Mutating a minibinder against a HepT-like protein

The target is a HepT-like domain-containing protein from unclassified Caldilineaceae.

Target sequence: MDTQEFLSLESDISTQLAVIDNVFVDIEDRTQGFDISDTRHVESVAYQIHNAYSATEELLRLIANYFENQIGDAPRWHSALLRRMTQPVPGVRPALLTKEAFLLLDTLRGFRHFFRHAYASTIDPTLLQANLQVARQAHSLLHRDISDFLDQLRPAK

Starting binder: RRRLAEFGPDELTPEDLDRFLGEDDGLANVIRWFRENFAAGGDPTAIRYVDEFSKLAREADLDDQVAFARSSLAALQVVLAQQ

Co-folded model of the target and the binder:
């Protein structure tokens, strides 16, 4: 990857990662002094966890687009974006996600559908607690994996 | 190679779910395993989570079934730990 392409990618990643981080700052603010019996608090936190996952998906899509044309084939339309990002593309890019990050993010993808269904109107504190724990761990691993990905791509001086 | 029925409720990992859902009759077997290990004692939260997983997964492709199963396993294990 040439220096101009790398700097463009790094900038776009940094911008979207800041969006993700700001959602997590807001999640932590909303969980401070959190009243589990207040349905608005539970729904407010659940909504922001969904937004954190959606912002993460946007980051993955942005990264995938940077490398899509280097494969030499037409873009492939798959529902498996997370899984694709665990695999290196030989001669094009290293893997973005570790298996550990993938498993956490895929769990959040599953939770997103639970929150969208009718029983989201009576969100179970246990479900929210499980989702929040997974989201925090995924956020930490995402930062580590992105740092490692960029280090592998950085042009030599 | 362990069969699904040989796993206890705290032994199954999110990674195992790819394999078991990918097997012949995988969805039915995972739903049964969830019921036997989490819902058989009559816990209404566990019953609701297994029923919701079953409902969502029937209309989903394998990748979505696996994601739903992972989220369900995580929630059901929290329910179990609170008992």
């Amino acid at each position: 990857m040439d220096t101009q392409e790398f700097l463009s990618l790094e900038s776009d990643i940094s911008t979207q990662l800041a969006v993700i981080d700001n959602v997590f700052v807001d999640i932590e603010d909303r969980t401070q002094g959190f009243d589990i019996s207040d349905t608005r608090h539970v729904e407010s936190v659940a909504y922001q966890i969904h937004n954190a996952y959606s912002a993460t998906e946007e980051l993955l899509r942005l990264i995938a687009n940077y490398f899509e044309n280097q494969i030499g084939d037409a873009p492939r339309w798959h529902s498996a974006l997370l899984r694709r990002m665990t695999q290196p593309v030989p001669g094009v890019r290293p893997a973005l996600l570790t298996k550990e990050a993938f498993l956490l993010l895929d769990t959040l993808r599953g939770f997103r559908h639970f929150f969208r269904h009718a029983y989201a109107s009576t969100i179970d504190p246990t479900l929210l607690q499980a989702n929040l724990q997974v989201a925090r761990q995924a956020h930490s691993l995402l930062h580590r994996d992105i740092s490692d990905f960029l280090d592998q791509l950085r042009p030599a001086k | 190679r362990r069969r699904l029925a040989e796993f206890g409720p705290d032994e199954l990992t999110p990674e195992d779910l790819d394999r078991f859902l990918g097997e012949d009759d995988g969805l039915a077997n995972v739903i049964r395993w969830f019921r036997e290990n989490f819902a058989a004692g009559g816990d209404p939260t566990a019953i609701r989570y297994v029923d919701e997983f079953s409902k969502l997964a029937r209309e989903a492709d394998l990748d979505d079934q696996v994601a739903f199963a992972r989220s369900s396993l995580a929630a059901l294990q929290v329910v179990l730990a609170q008992q």

None of these binders has been made or assayed, so every structure and binding effect is a prediction.

Trial 1. Problem: The starting binder is the first parent, meaning the best design so far. What does the mutation D64H, in its helix 4, do? Solution: The variant is predicted to bind much more weakly. Binder D64 forms a salt bridge with target R109, whereas the histidine variant cannot be placed reliably. A mostly neutral histidine probably cannot replace that charge pairing, and D64 stays.

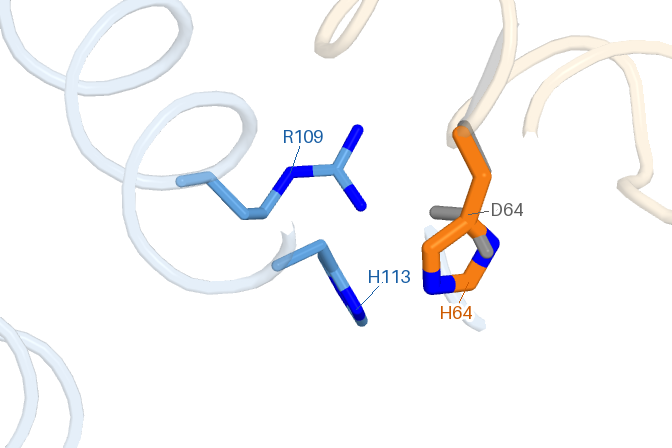
D64H overlaid on the parent's pose, with the old side chain gray, the new one orange, and target R109 and H113 blue. The close-ups each come from a single predicted structure, whose polar contacts are dashed; the text follows the consensus of the predictions, so the two can differ.

Trial 2. Problem: How does S71H, also in helix 4, fare? Solution: It comes out far behind in the prediction. Binder S71 rests against target G110, F111 and F114, and with histidine no dependable binding arrangement emerges. The space probably fits a small side chain but not a ring.

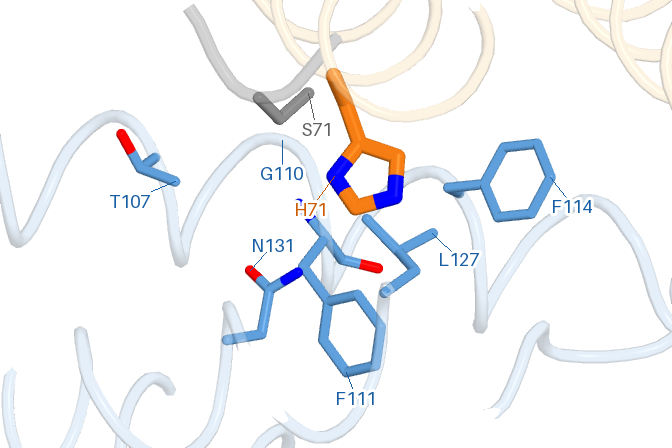
S71H among target T107, G110, F111, F114, L127 and N131.

Trial 3. Problem: What follows from P14T in helix 1? Solution: The mutation is computed to be unfavorable. Binder P14 grazes target L103, while threonine keeps no consistent contact. Proline may supply a little nonpolar surface or help shape the start of the helix.

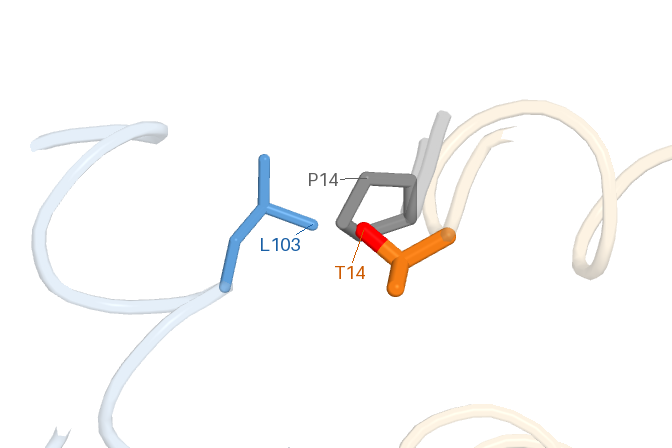
P14T beside target L103.

Trial 4. Problem: What is the effect of F53W in helix 3? Solution: The variant is expected to be a weaker binder. Binder F53 brushes target F114, but tryptophan has no lasting target contact. Binder L56 and S71 lose their packing against F114, and binder Y49 loses its hydrogen bond to target D124. Although binder Y49 and A67 gain packing, the larger ring seems to unsettle its neighbors.

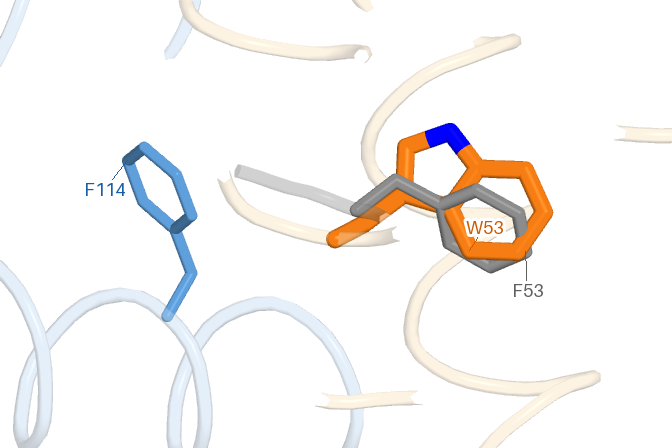
F53W near target F114.

Trial 5. Problem: How does F68L in helix 4 compare with the parent? Solution: It is predicted to bind more tightly and becomes the parent. Binder F68 lies against target G110 and H113, while leucine meets H113 and F114. Binder D64 gains packing and a hydrogen bond with target H113, and binder A67 now touches target R109. The smaller hydrophobic side chain may let the helix settle closer.

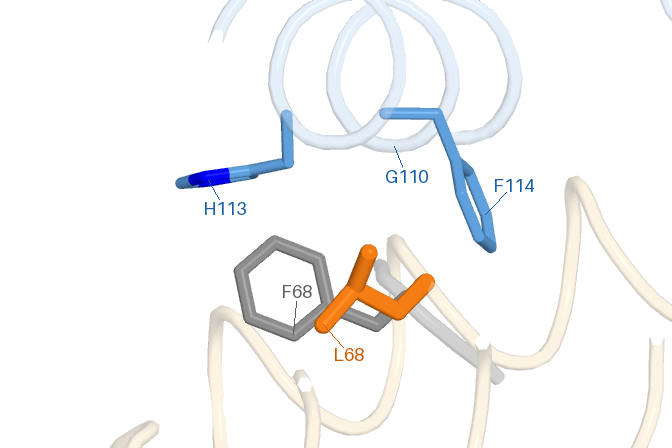
F68L with target G110, H113 and F114.

Trial 6. Problem: What does E52I do in helix 3? Solution: It comes out behind in the prediction. Binder E52 only skims target F114, and isoleucine packs against that ring. However, two hydrogen bonds disappear, from binder Y49 to the backbone of target L127 and from binder S71 to target N131. The added packing may not repay those losses.

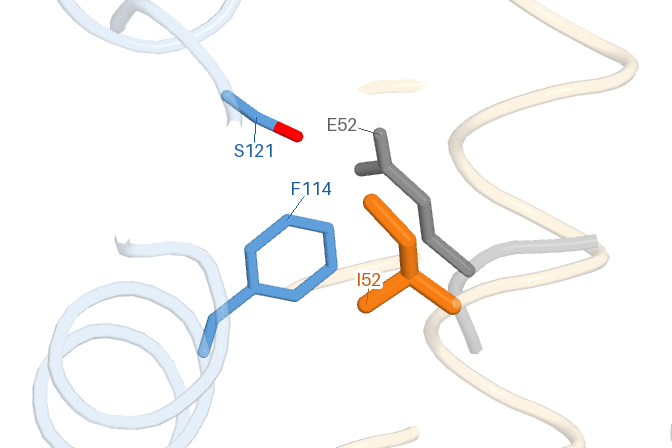
E52I beside target F114 and S121.

Trial 7. Problem: What happens with D18E in helix 1? Solution: The mutation is computed to be favorable and is carried forward. Both acids form a salt bridge with target R83, but with glutamate, binder R70 no longer sits close to that arginine. The extra methylene may preserve the bridge while letting the two positive charges separate.

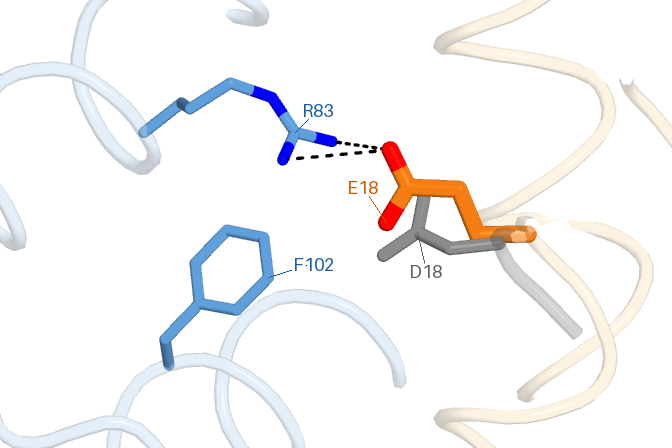
D18E with target R83 and F102.

Trial 8. Problem: How does E18R fare at the same position? Solution: This variant is expected to be a much weaker binder. The salt bridge to target R83 gives way to two neighboring positive charges. Binder D63 picks up a bridge to R83, apparently too little to offset the repulsion, so E18 stays.

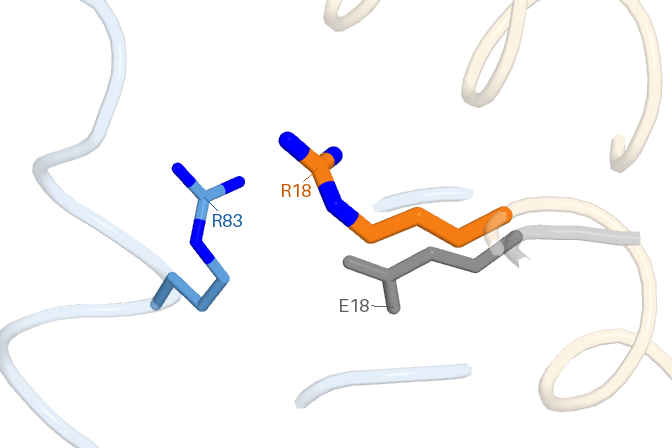
E18R near target R83.

Trial 9. Problem: What does E52Y bring to helix 3? Solution: The variant is predicted to bind more weakly. In the current parent, E52 already lies against target F114. Tyrosine does the same, so it gives up the charge without gaining a partner.

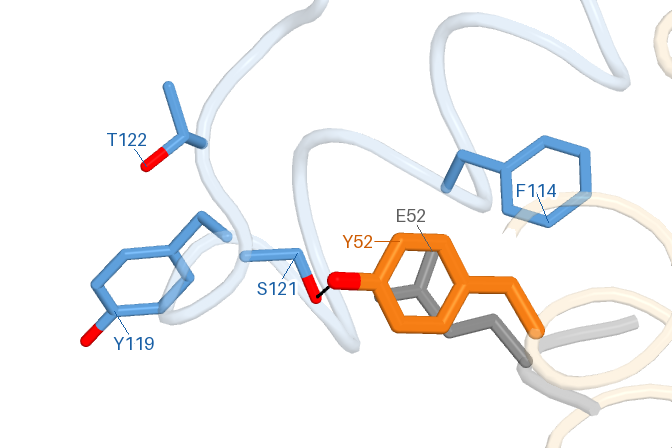
E52Y among target F114, Y119, S121 and T122.

Trial 10. Problem: What about E52W? Solution: It is computed to be unfavorable. Tryptophan keeps the contact with target F114 and adds one with target A118. Since isoleucine, tyrosine and tryptophan all trail glutamate, this position may prefer a flexible, charged side chain to extra hydrophobic surface.

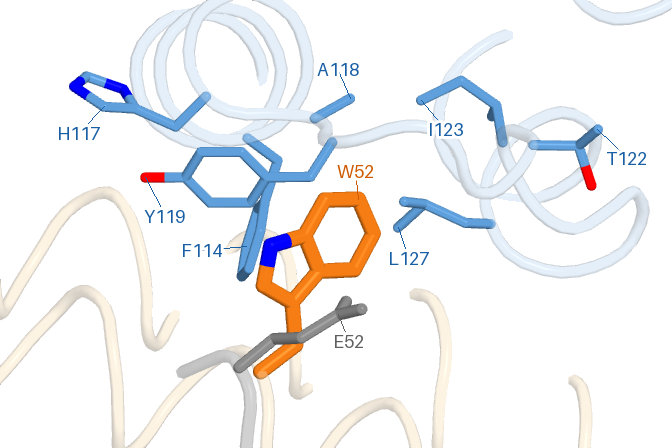
E52W with target F114, H117, A118, Y119, T122, I123 and L127.

Trial 11. Problem: What is the effect of K55R in helix 3? Solution: It comes out ahead in the prediction and joins the parent. Binder K55 has no consistent target contact, while arginine just reaches target H117. Elsewhere, binder Q82 gains a hydrogen bond to target Q129. Arginine's longer reach may help, though so light a touch is only a partial explanation.

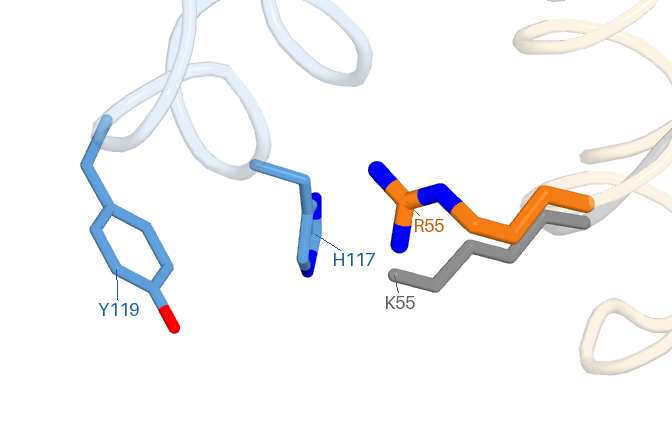
K55R near target H117 and Y119.

Trial 12. Problem: How does Q82I, at the end of helix 4, compare? Solution: Predicted binding is about the same, and the parent keeps Q82. The hydrogen bond to target Q129 is replaced by a glancing contact with target T126, which suggests that this bond is dispensable.

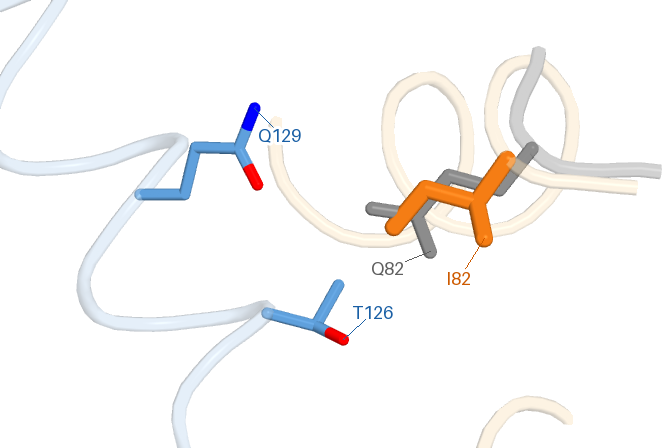
Q82I beside target T126 and Q129.

Trial 13. Problem: What follows from L56F in helix 3? Solution: The mutation is computed to be strongly unfavorable. Leucine and phenylalanine both sit against target F114 and H117, so the contacts alone do not explain the drop. The larger, rigid ring may fit poorly there.

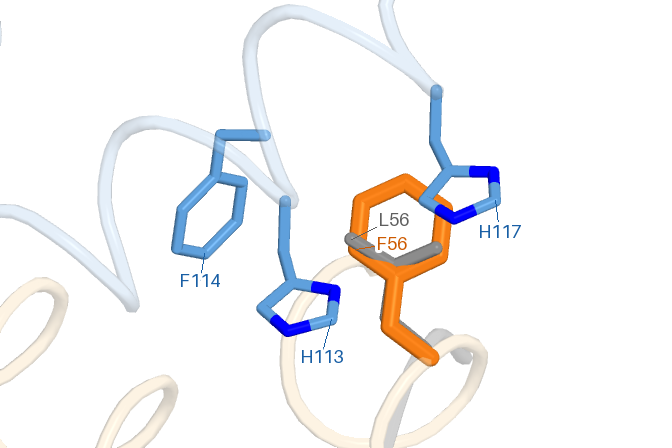
L56F with target H113, F114 and H117.

Trial 14. Problem: What does Y49L do in helix 3? Solution: The variant is expected to be a stronger binder and becomes the parent. Binder Y49 hydrogen-bonds to target D124 and the L127 backbone, and touches T126 and L127. Leucine simply rests against D124. Meanwhile, binder P14 gains packing with target L103, and binder A75 takes over from V79 against target T126. A better overall seating may outweigh the lost hydrogen bonds.

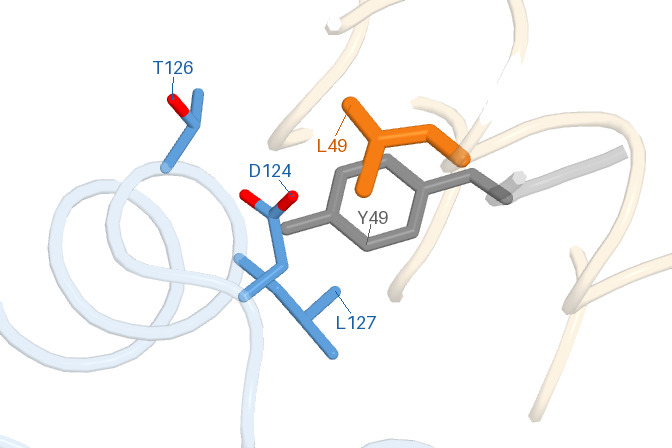
Y49L beside target D124, T126 and L127.

Trial 15. Problem: How does L56H in helix 3 fare? Solution: It comes out about level in the prediction, so L56 stays. Histidine keeps leucine's contacts with target F114 and H117, although binder P14 and E52 lose their packing against target L103 and F114, respectively. Given the phenylalanine result, size or shape seems to matter more here than hydrophobicity.

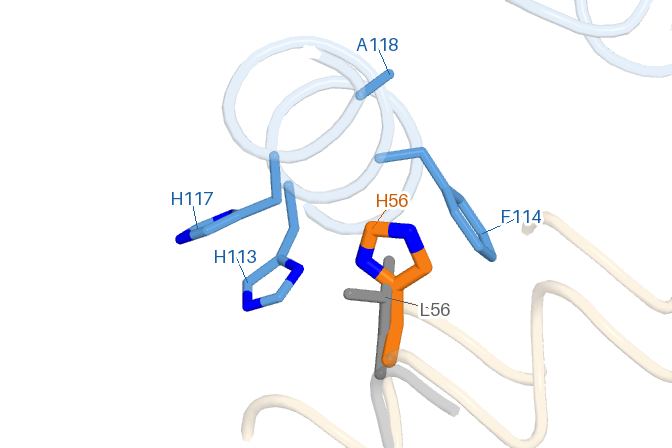
L56H among target H113, F114, H117 and A118.

Trial 16. Problem: What happens with E15D in helix 1? Solution: The mutation is computed to be roughly neutral and is not kept. Either acid lies against target K99 and L103 and forms a salt bridge with K99, so the shorter chain appears to reach well enough.

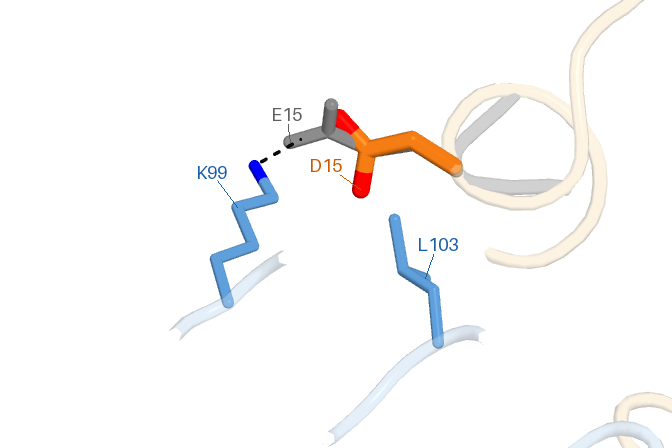
E15D with target K99 and L103.

Trial 17. Problem: What is the effect of N37F in helix 2? Solution: The variant is expected to bind about as well as the parent, which keeps N37. Neither side chain makes lasting contact with the target, which probably explains the indifference.

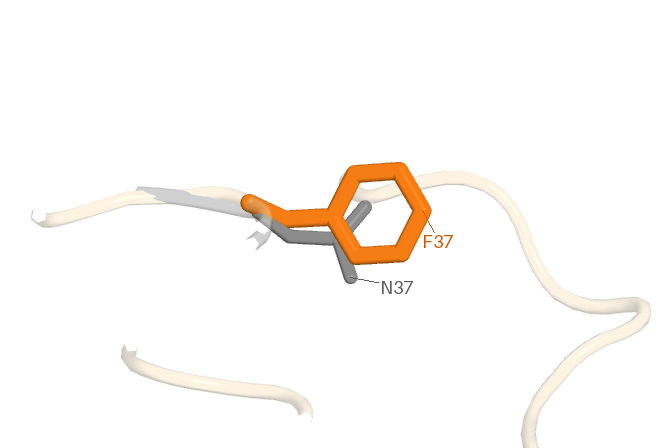
N37F, with no target residue near enough to be drawn.

The best design carries D18E, Y49L, K55R and F68L. It comes out far ahead of the start in the prediction, and its interface is modelled with confidence.

Final binder: RRRLAEFGPDELTPEDLERFLGEDDGLANVIRWFRENFAAGGDPTAIRLVDEFSRLAREADLDDQVALARSSLAALQVVLAQQ

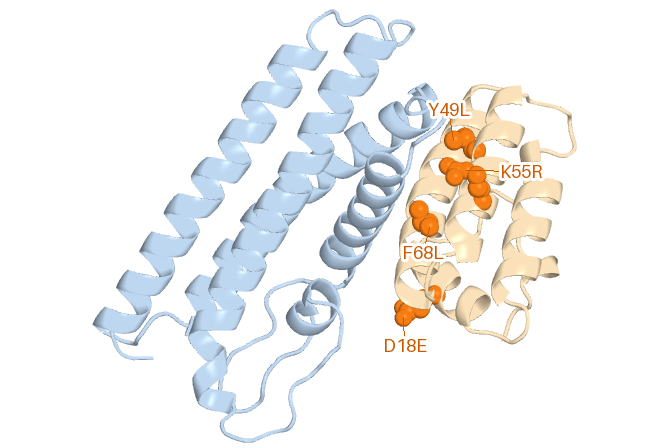
The final complex, with the target pale blue, the binder pale orange, and side chains that differ from the start as orange spheres.

The predictions favor a binder that lays helices 3 and 4 across target G110, H113, F114 and H117 using side chains of modest size. That means a small serine at binder position 71, leucine at 68, and leucine or histidine at 56. Nearby, they favor glutamate at 52 and arginine at 55, along with leucine at 49 against target D124 and proline at 14 against target L103.

Around this patch, the predictions favor matched charges: binder D64 with target R109, binder E18 with target R83, and either acid at binder position 15 with target K99. Binder R48 and R70 also form salt bridges, to target D124 and D106 respectively, though no trial varies them. Positions 37 and 82 tolerate the mutations tried.

The predictions weigh against removing the acid at binder position 64, reversing the charge at 18, swapping glutamate for a hydrophobic residue at 52, and adding bulk at 53, 56 or 71. On this surface, fit and complementary charge appear to count for more than added hydrophobic area.